The target is an acyl carrier protein from Alphaproteobacteria: MTHDQILQNLNEVFCDIFDDEDIVLTRDTTAEDIEEWDSLNQIKIILACEKKFNVRLNARDINSLENVGAMVDLLAGLNPSAS

The starting design is a 94-residue minibinder: SPPPSEEEKREIAQLAGRLFEQDGEVADTPEKKELFARLARAAREREAEKIASLGVALLKLGAQEAAPHLYAYAKMDPEVKRLLEKAIAEALNQ

Computed backbone of the complex, before any changes:
């Protein structure tokens, strides 16, 4: 999966979790840009990402993410089949 | 956003347990490590009283890394929320 494909799949996860098809993620998107991105929705995002990308995320990696771009990069590194 | 389903709650409980376990692996004292290990087990088993008491014990020791996952759990589980709020209120009145 390319970085752009990861971003597109991540956008689908966010739309589902926030029940908002108008969400458009960019690499610079942060929690401040999404009103409902609280601690529970953060956990839901992690769970959905683990299922969708068949990866295992840890607390240290997640707590250091500044924006969606960092999340895309993390997922790309954990999924070596990404092209 | 909609509240989590019972299946989703079970999955969130298992994930929260794994996150607490990881926090314990890097904790700076043996006391914090033991409490995180116990909290991780309590979270997986959805033992609300233990989650609340162990969570407050960790917060009182300054293990602030517990807070986001503990509050996420409380938002998912009303019994944990009630017990955690009670335990925090009691701690502040000491």
């Amino acid at each position: 999966m390319t970085h752009d494909q990861i971003l597109q799949n991540l956008n689908e996860v966010f739309c589902d979790i926030f029940d908002d098809e108008d969400i458009v993620l960019t690499r610079d998107t942060t929690a401040e840009d999404i009103e409902e991105w609280d601690s529970l929705n953060q956990i839901k995002i992690i769970l959905a990402c683990e299922k969708k990308f068949n990866v295992r995320l840890n607390a240290r990696d997640i707590n250091s993410l500044e924006n969606v771009g960092a999340m895309v990069d993390l997922l790309a590194g954990l999924n070596p089949s990404a092209s | 956003s909609p509240p989590p389903s019972e299946e989703e709650k079970r999955e969130i409980a298992q994930l929260a347990g794994r996150l607490f376990e990881q926090d314990g692996e890097v904790a700076d004292t043996p006391e914090k490590k033991e409490l995180f290990a116990r909290l991780a087990r309590a979270a997986r088993e959805r033992e609300a009283e233990k989650i609340a008491s162990l969570g407050v014990a960790l917060l009182k020791l300054g293990a602030q890394e517990a807070a986001p996952h503990l509050y996420a759990y409380a938002k998912m589980d009303p019994e944990v929320k009630r017990l955690l709020e009670k335990a925090i209120a009691e701690a502040l009145n000491q």

All structures here are computed, and each change in binding is a model's assessment of the interface, not a measurement.

The site centers on a hydrophobic patch, target Ile43, Ile46 and Leu47, which binder helix 1 covers with Ile12 and Leu15. At its rim, binder Glu11 and Arg18 form salt bridges with target Lys51 and Glu50, respectively, and the helix continues past target Asn58 and Ala59. Binder helix 4 meets target Asp38, Ser39 and Leu40, while the binder's N-terminal loop rests against target Phe18 and Lys44. Each step is built on, and compared with, the best design so far: the incumbent.

Step 1, K81R, is predicted to weaken binding sharply. Binder Lys81 sits in helix 5 with no stable contact to the target, yet the arginine variant cannot be docked with confidence. The contacts don't explain why such a conservative swap costs so much.

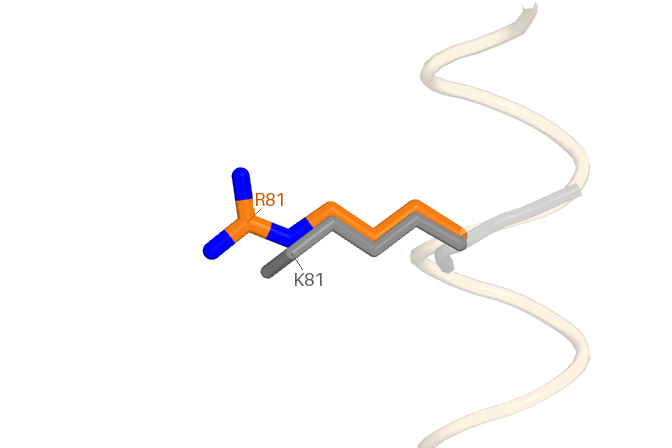
K81R overlaid on the earlier pose, with the old side chain gray and the new one orange; target residues, blue in close-ups, are too distant to appear here. In every panel, a dashed line is a polar contact in that particular model; the description keeps to bonds found in a majority of the models.

Step 2, P2A/E11F, ranks far worse. The backbone of binder Pro2 hydrogen-bonds to target Lys44, and binder Glu11 lies against target Leu47 while pairing with Lys51. The variant has no reliable pose. Alanine may loosen the loop, and phenylalanine cannot form the salt bridge, but their effects can't be separated.

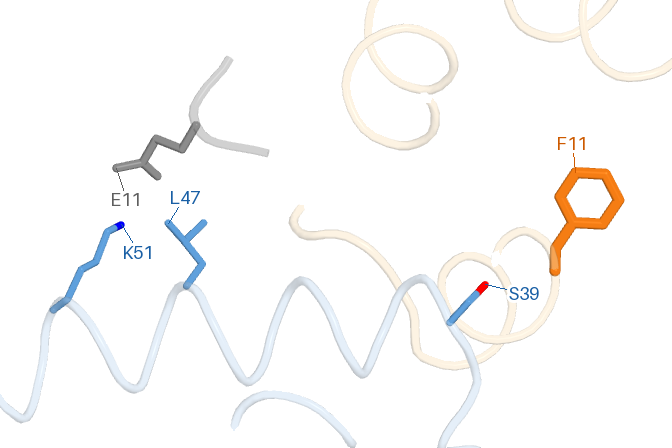
E11F overlaid on the earlier pose, with target Ser39, Leu47 and Lys51.

Step 3 is R18T/K75I, and predicted binding drops steeply. Binder Arg18 pairs with target Glu50 and hydrogen-bonds to the Leu57 backbone, while binder Lys75 pairs with target Asp38 and touches Leu40. Removing a salt bridge from each helix could be why the model no longer settles on a complex, though either swap might dominate.

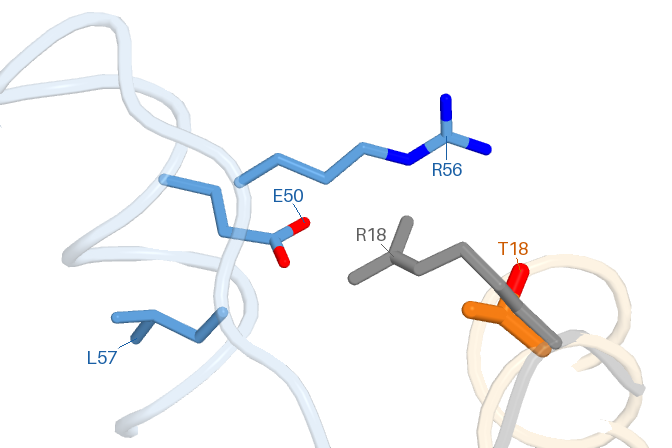
R18T overlaid on the earlier pose, beside target Glu50, Arg56 and Leu57.

With E8L, step 4 ranks far worse. Binder Glu8, in helix 1, only grazes target Lys44 and Leu47, and the leucine variant's placement is uncertain. An acid near that lysine may help electrostatically, but such light contact hardly accounts for the loss.

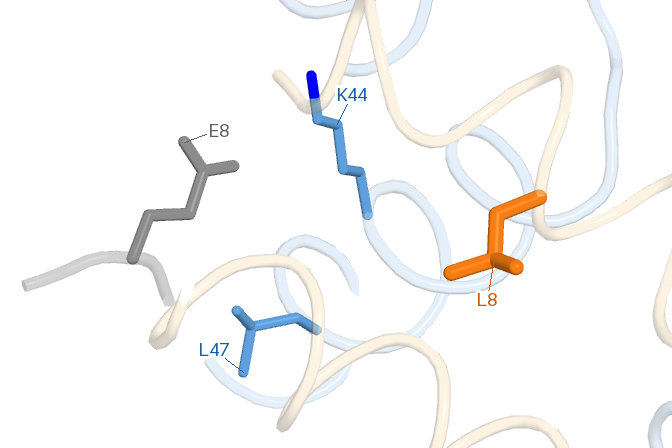
E8L overlaid on the earlier pose, near target Lys44 and Leu47.

Step 5, D23W, is predicted to strengthen binding greatly. Binder Asp23, in helix 1, has no consistent partner on the target, whereas tryptophan lies against target Ala59, Arg60 and Asn63. The broad indole ring probably buries surface that a short carboxylate cannot reach, extending the interface along the helix. This variant becomes the incumbent.

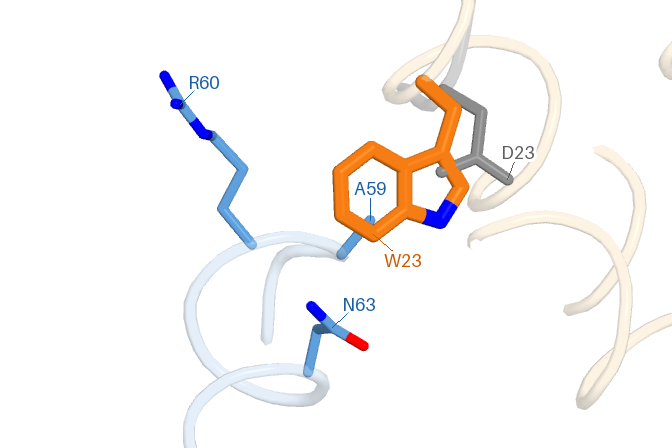
D23W with target Ala59, Arg60 and Asn63.

Step 6 tries P68A and ranks far worse. Proline and alanine at this helix 4 position both just brush target Ser39, so the contacts offer no explanation. Proline's restricted backbone might help set the local shape of the binder.

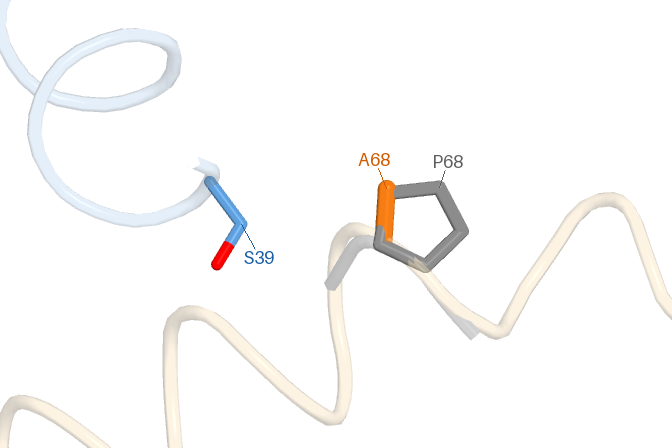
P68A next to target Ser39.

In step 7, E11D ranks better. Like the glutamate it replaces, binder Asp11 touches target Leu47 and forms a salt bridge with Lys51. Since the partners are the same, any reason is a guess: a side chain one methylene shorter may give up less freedom on pairing. The incumbent now carries E11D/D23W.

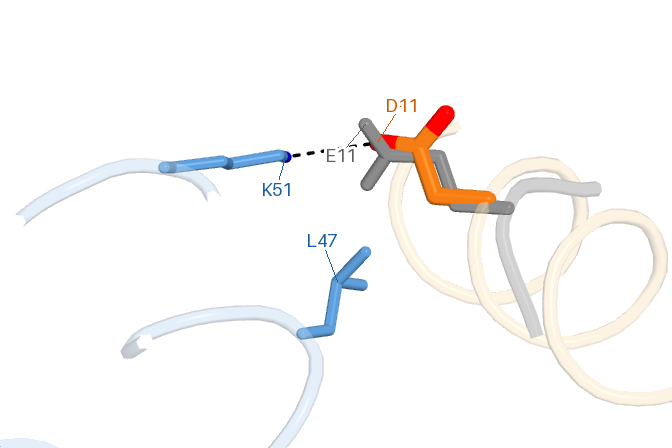
E11D with target Leu47 and Lys51.

Step 8, R18K/Y71F, is predicted to weaken binding severely. Binder Arg18 engages target Glu50 and Leu57, binder Tyr71 in helix 4 skims target Ser39, and the variant gives no trustworthy arrangement to compare. Lysine keeps the charge but lacks arginine's flat, multi-donor guanidinium group, which may matter here. Losing the tyrosine hydroxyl could also contribute.

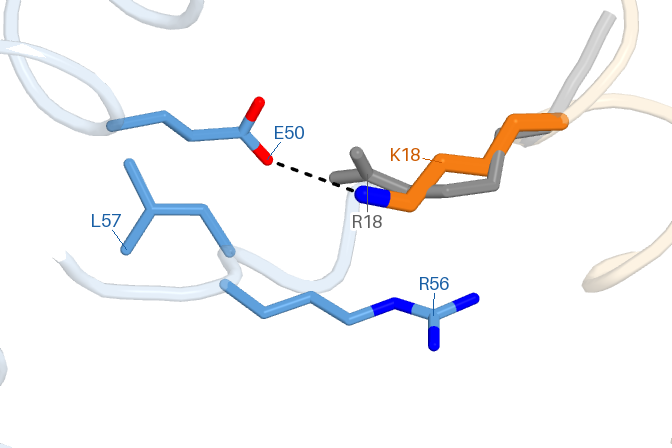
R18K with target Glu50, Arg56 and Leu57.

Step 9 combines W23L/K75Y and ranks far worse. Binder Leu23 keeps target Ala59 but loses the tryptophan's contacts with Arg60 and Asn63. Binder Tyr75 lies against target Ser39 and Leu40, giving up the salt bridge to Asp38. Elsewhere, binder Leu19 reaches target Ile62, and binder Glu65 and His69 hydrogen-bond to target Asn63, yet these additions don't compensate. Step 5 makes the missing tryptophan a plausible cause, although this pair doesn't isolate it.

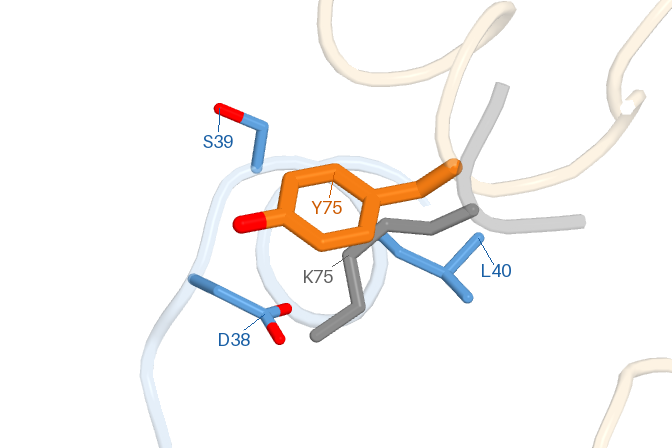
K75Y with target Asp38, Ser39 and Leu40.

Step 10, I12W, brings a large fall in predicted binding. Binder Ile12 sits against target Ile43 in the middle of the interface, and with tryptophan there is no convincing pose. A ring that fits at the edge, at binder position 23, is probably too bulky where the two proteins already meet closely.

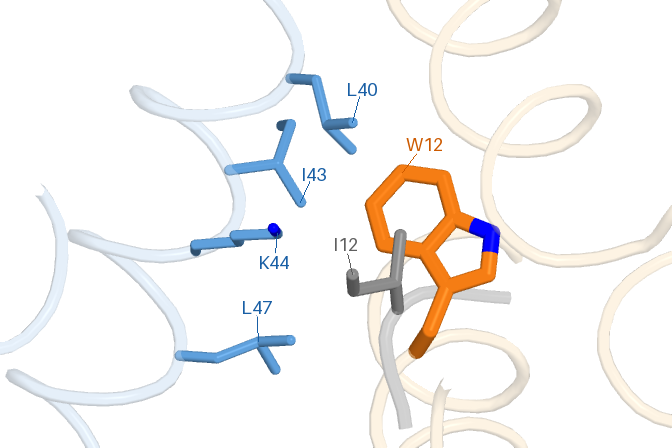
I12W among target Leu40, Ile43, Lys44 and Leu47.

L15V, in step 11, ranks far worse. Binder Leu15 spans target Ile43, Ile46 and Leu47, but the shorter valine misses Ile46. Binder Pro2 also loses its hydrogen bond to target Lys44, while binder Ile12 and Ala72 pick up target Leu40. Valine likely underfills the patch, and its beta branch is less suited to a helix.

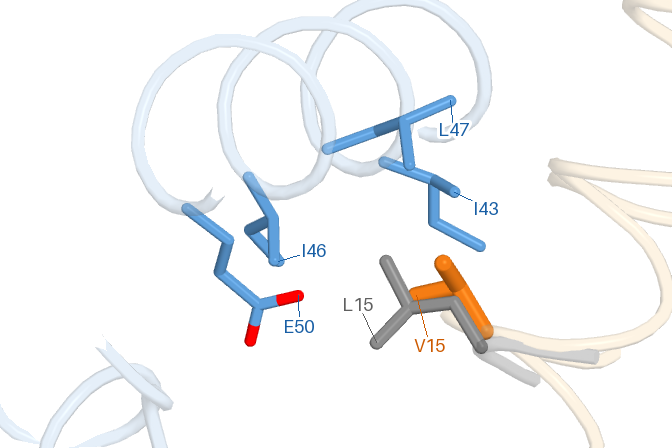
L15V with target Ile43, Ile46, Leu47 and Glu50.

Step 12, M76W, is predicted to weaken binding by a wide margin. Binder Met76, in helix 4, makes only glancing contact with target Leu40, and the model cannot place the tryptophan variant reliably. A rigid ring may not fit where flexible methionine does.

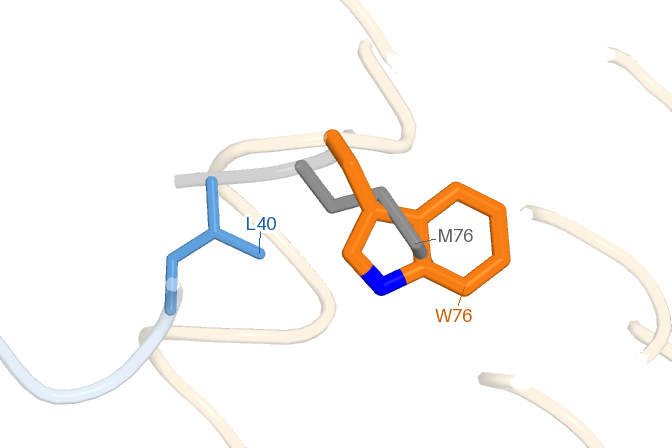
M76W beside target Leu40.

Step 13 makes the single swap R18F and ranks far worse. Binder Arg18 bonds to target Glu50 and the Leu57 backbone, and phenylalanine can do neither; no dependable pose emerges. The swap does remove a positive charge near target Arg56, but those polar bonds apparently outweigh any repulsion. That reading also fits steps 3 and 8.

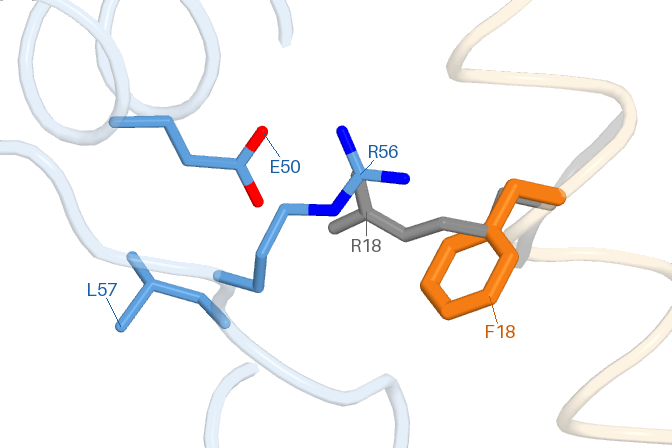
R18F overlaid on the earlier pose, with target Glu50, Arg56 and Leu57.

Step 14, A16I/Y71D, is predicted to strengthen binding. In helix 1, binder Ala16 has no lasting contact, whereas isoleucine reaches target Ile43. Binder Asp71 sits against target Ser39 and hydrogen-bonds to it, where tyrosine only skimmed it, and a carboxylate is a good acceptor for serine. Binder Ile12 and Met76 also settle onto target Leu40, while binder Lys75 loses its salt bridge to target Asp38. This step alone can't assign the credit, and both swaps join the incumbent.

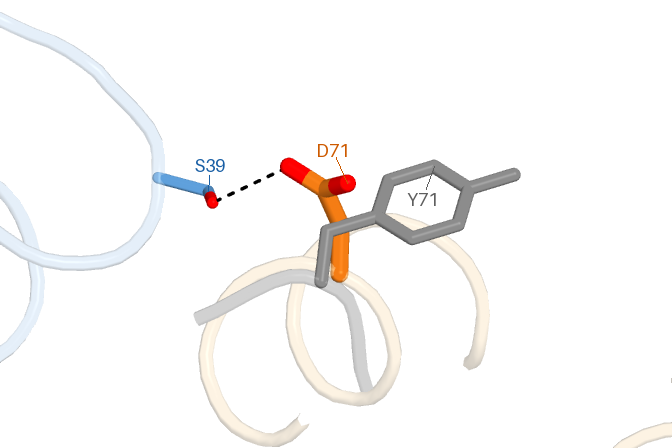
Y71D with target Ser39.

Step 15, P68L/K75H, leaves predicted binding about level. Binder Leu68 makes fuller contact with target Ser39 than proline does, while binder His75 keeps target Leu40 and loses Asp38. The swaps may both be neutral or may offset each other. Either way, proline is not strictly required, which undercuts a backbone-only explanation of step 6; perhaps leucine supplies bulk that alanine lacks. The incumbent stays.

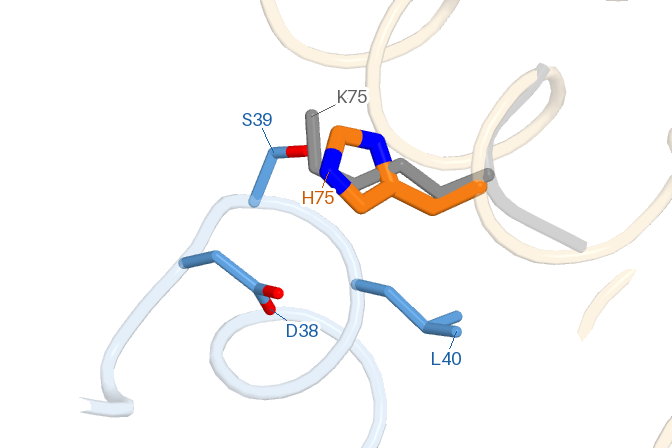
K75H with target Asp38, Ser39 and Leu40.

Step 16, I16A/V56A, ranks about the same. Returning binder position 16 to alanine removes its contact with target Ile43, and binder Ile12 and Met76 ease off target Leu40. Binder position 56, in helix 3, has no regular target contact as either residue. This suggests Asp71 matters more than Ile16 in step 14, though V56A keeps it from being a clean test. Neither swap is kept.

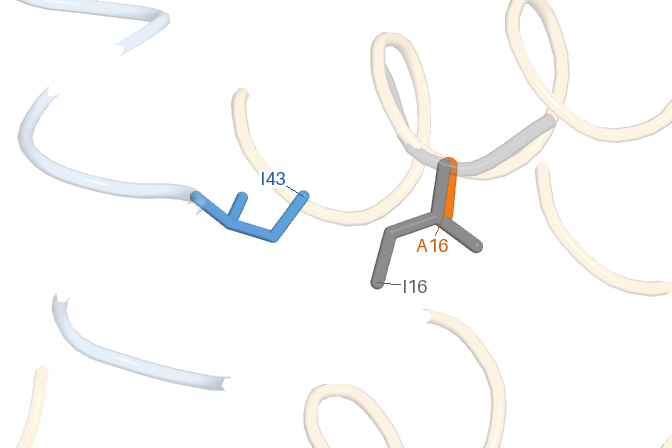
I16A beside target Ile43.

The best design overall comes from step 14, carries E11D/A16I/D23W/Y71D, and ranks far better than the start, with a confidently predicted interface: SPPPSEEEKRDIAQLIGRLFEQWGEVADTPEKKELFARLARAAREREAEKIASLGVALLKLGAQEAAPHLDAYAKMDPEVKRLLEKAIAEALNQ

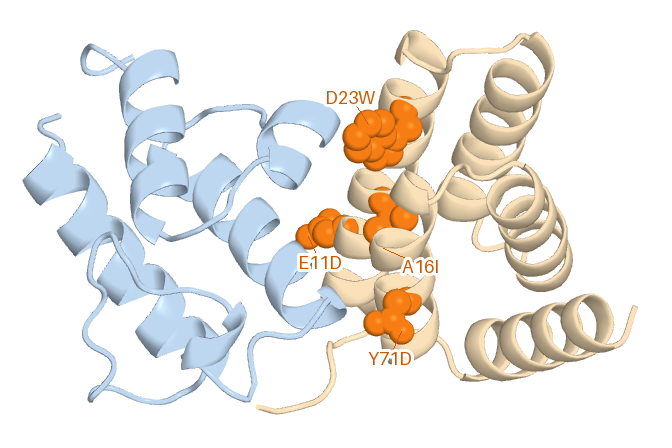
The whole final complex, with the target pale blue, the binder pale orange and side chains that differ from the start as orange spheres.

Against this target, the predictions favor a helix that lays medium-sized aliphatic side chains over target Ile43, Ile46 and Leu47. That means isoleucine at binder position 12 and leucine at 15, with isoleucine at 16 apparently optional. Around that core, they favor arginine at binder position 18 for target Glu50 and the Leu57 backbone, and an acid at binder position 11, preferably aspartate, for target Lys51. Farther along, binder Leu19 and Gln22 meet target Ala59 but are never varied, and tryptophan is favored at binder position 23 to cover target Ala59, Arg60 and Asn63. On helix 4, binder Asp71 appears to suit target Ser39, while the salt bridge from binder Lys75 to target Asp38 looks dispensable.

The predictions disfavor tryptophan at binder position 12 or 76, shortening Leu15 to valine, and replacing Arg18. They also penalize E8L, P68A and K81R, so a binder position with little target contact should not be assumed free to change.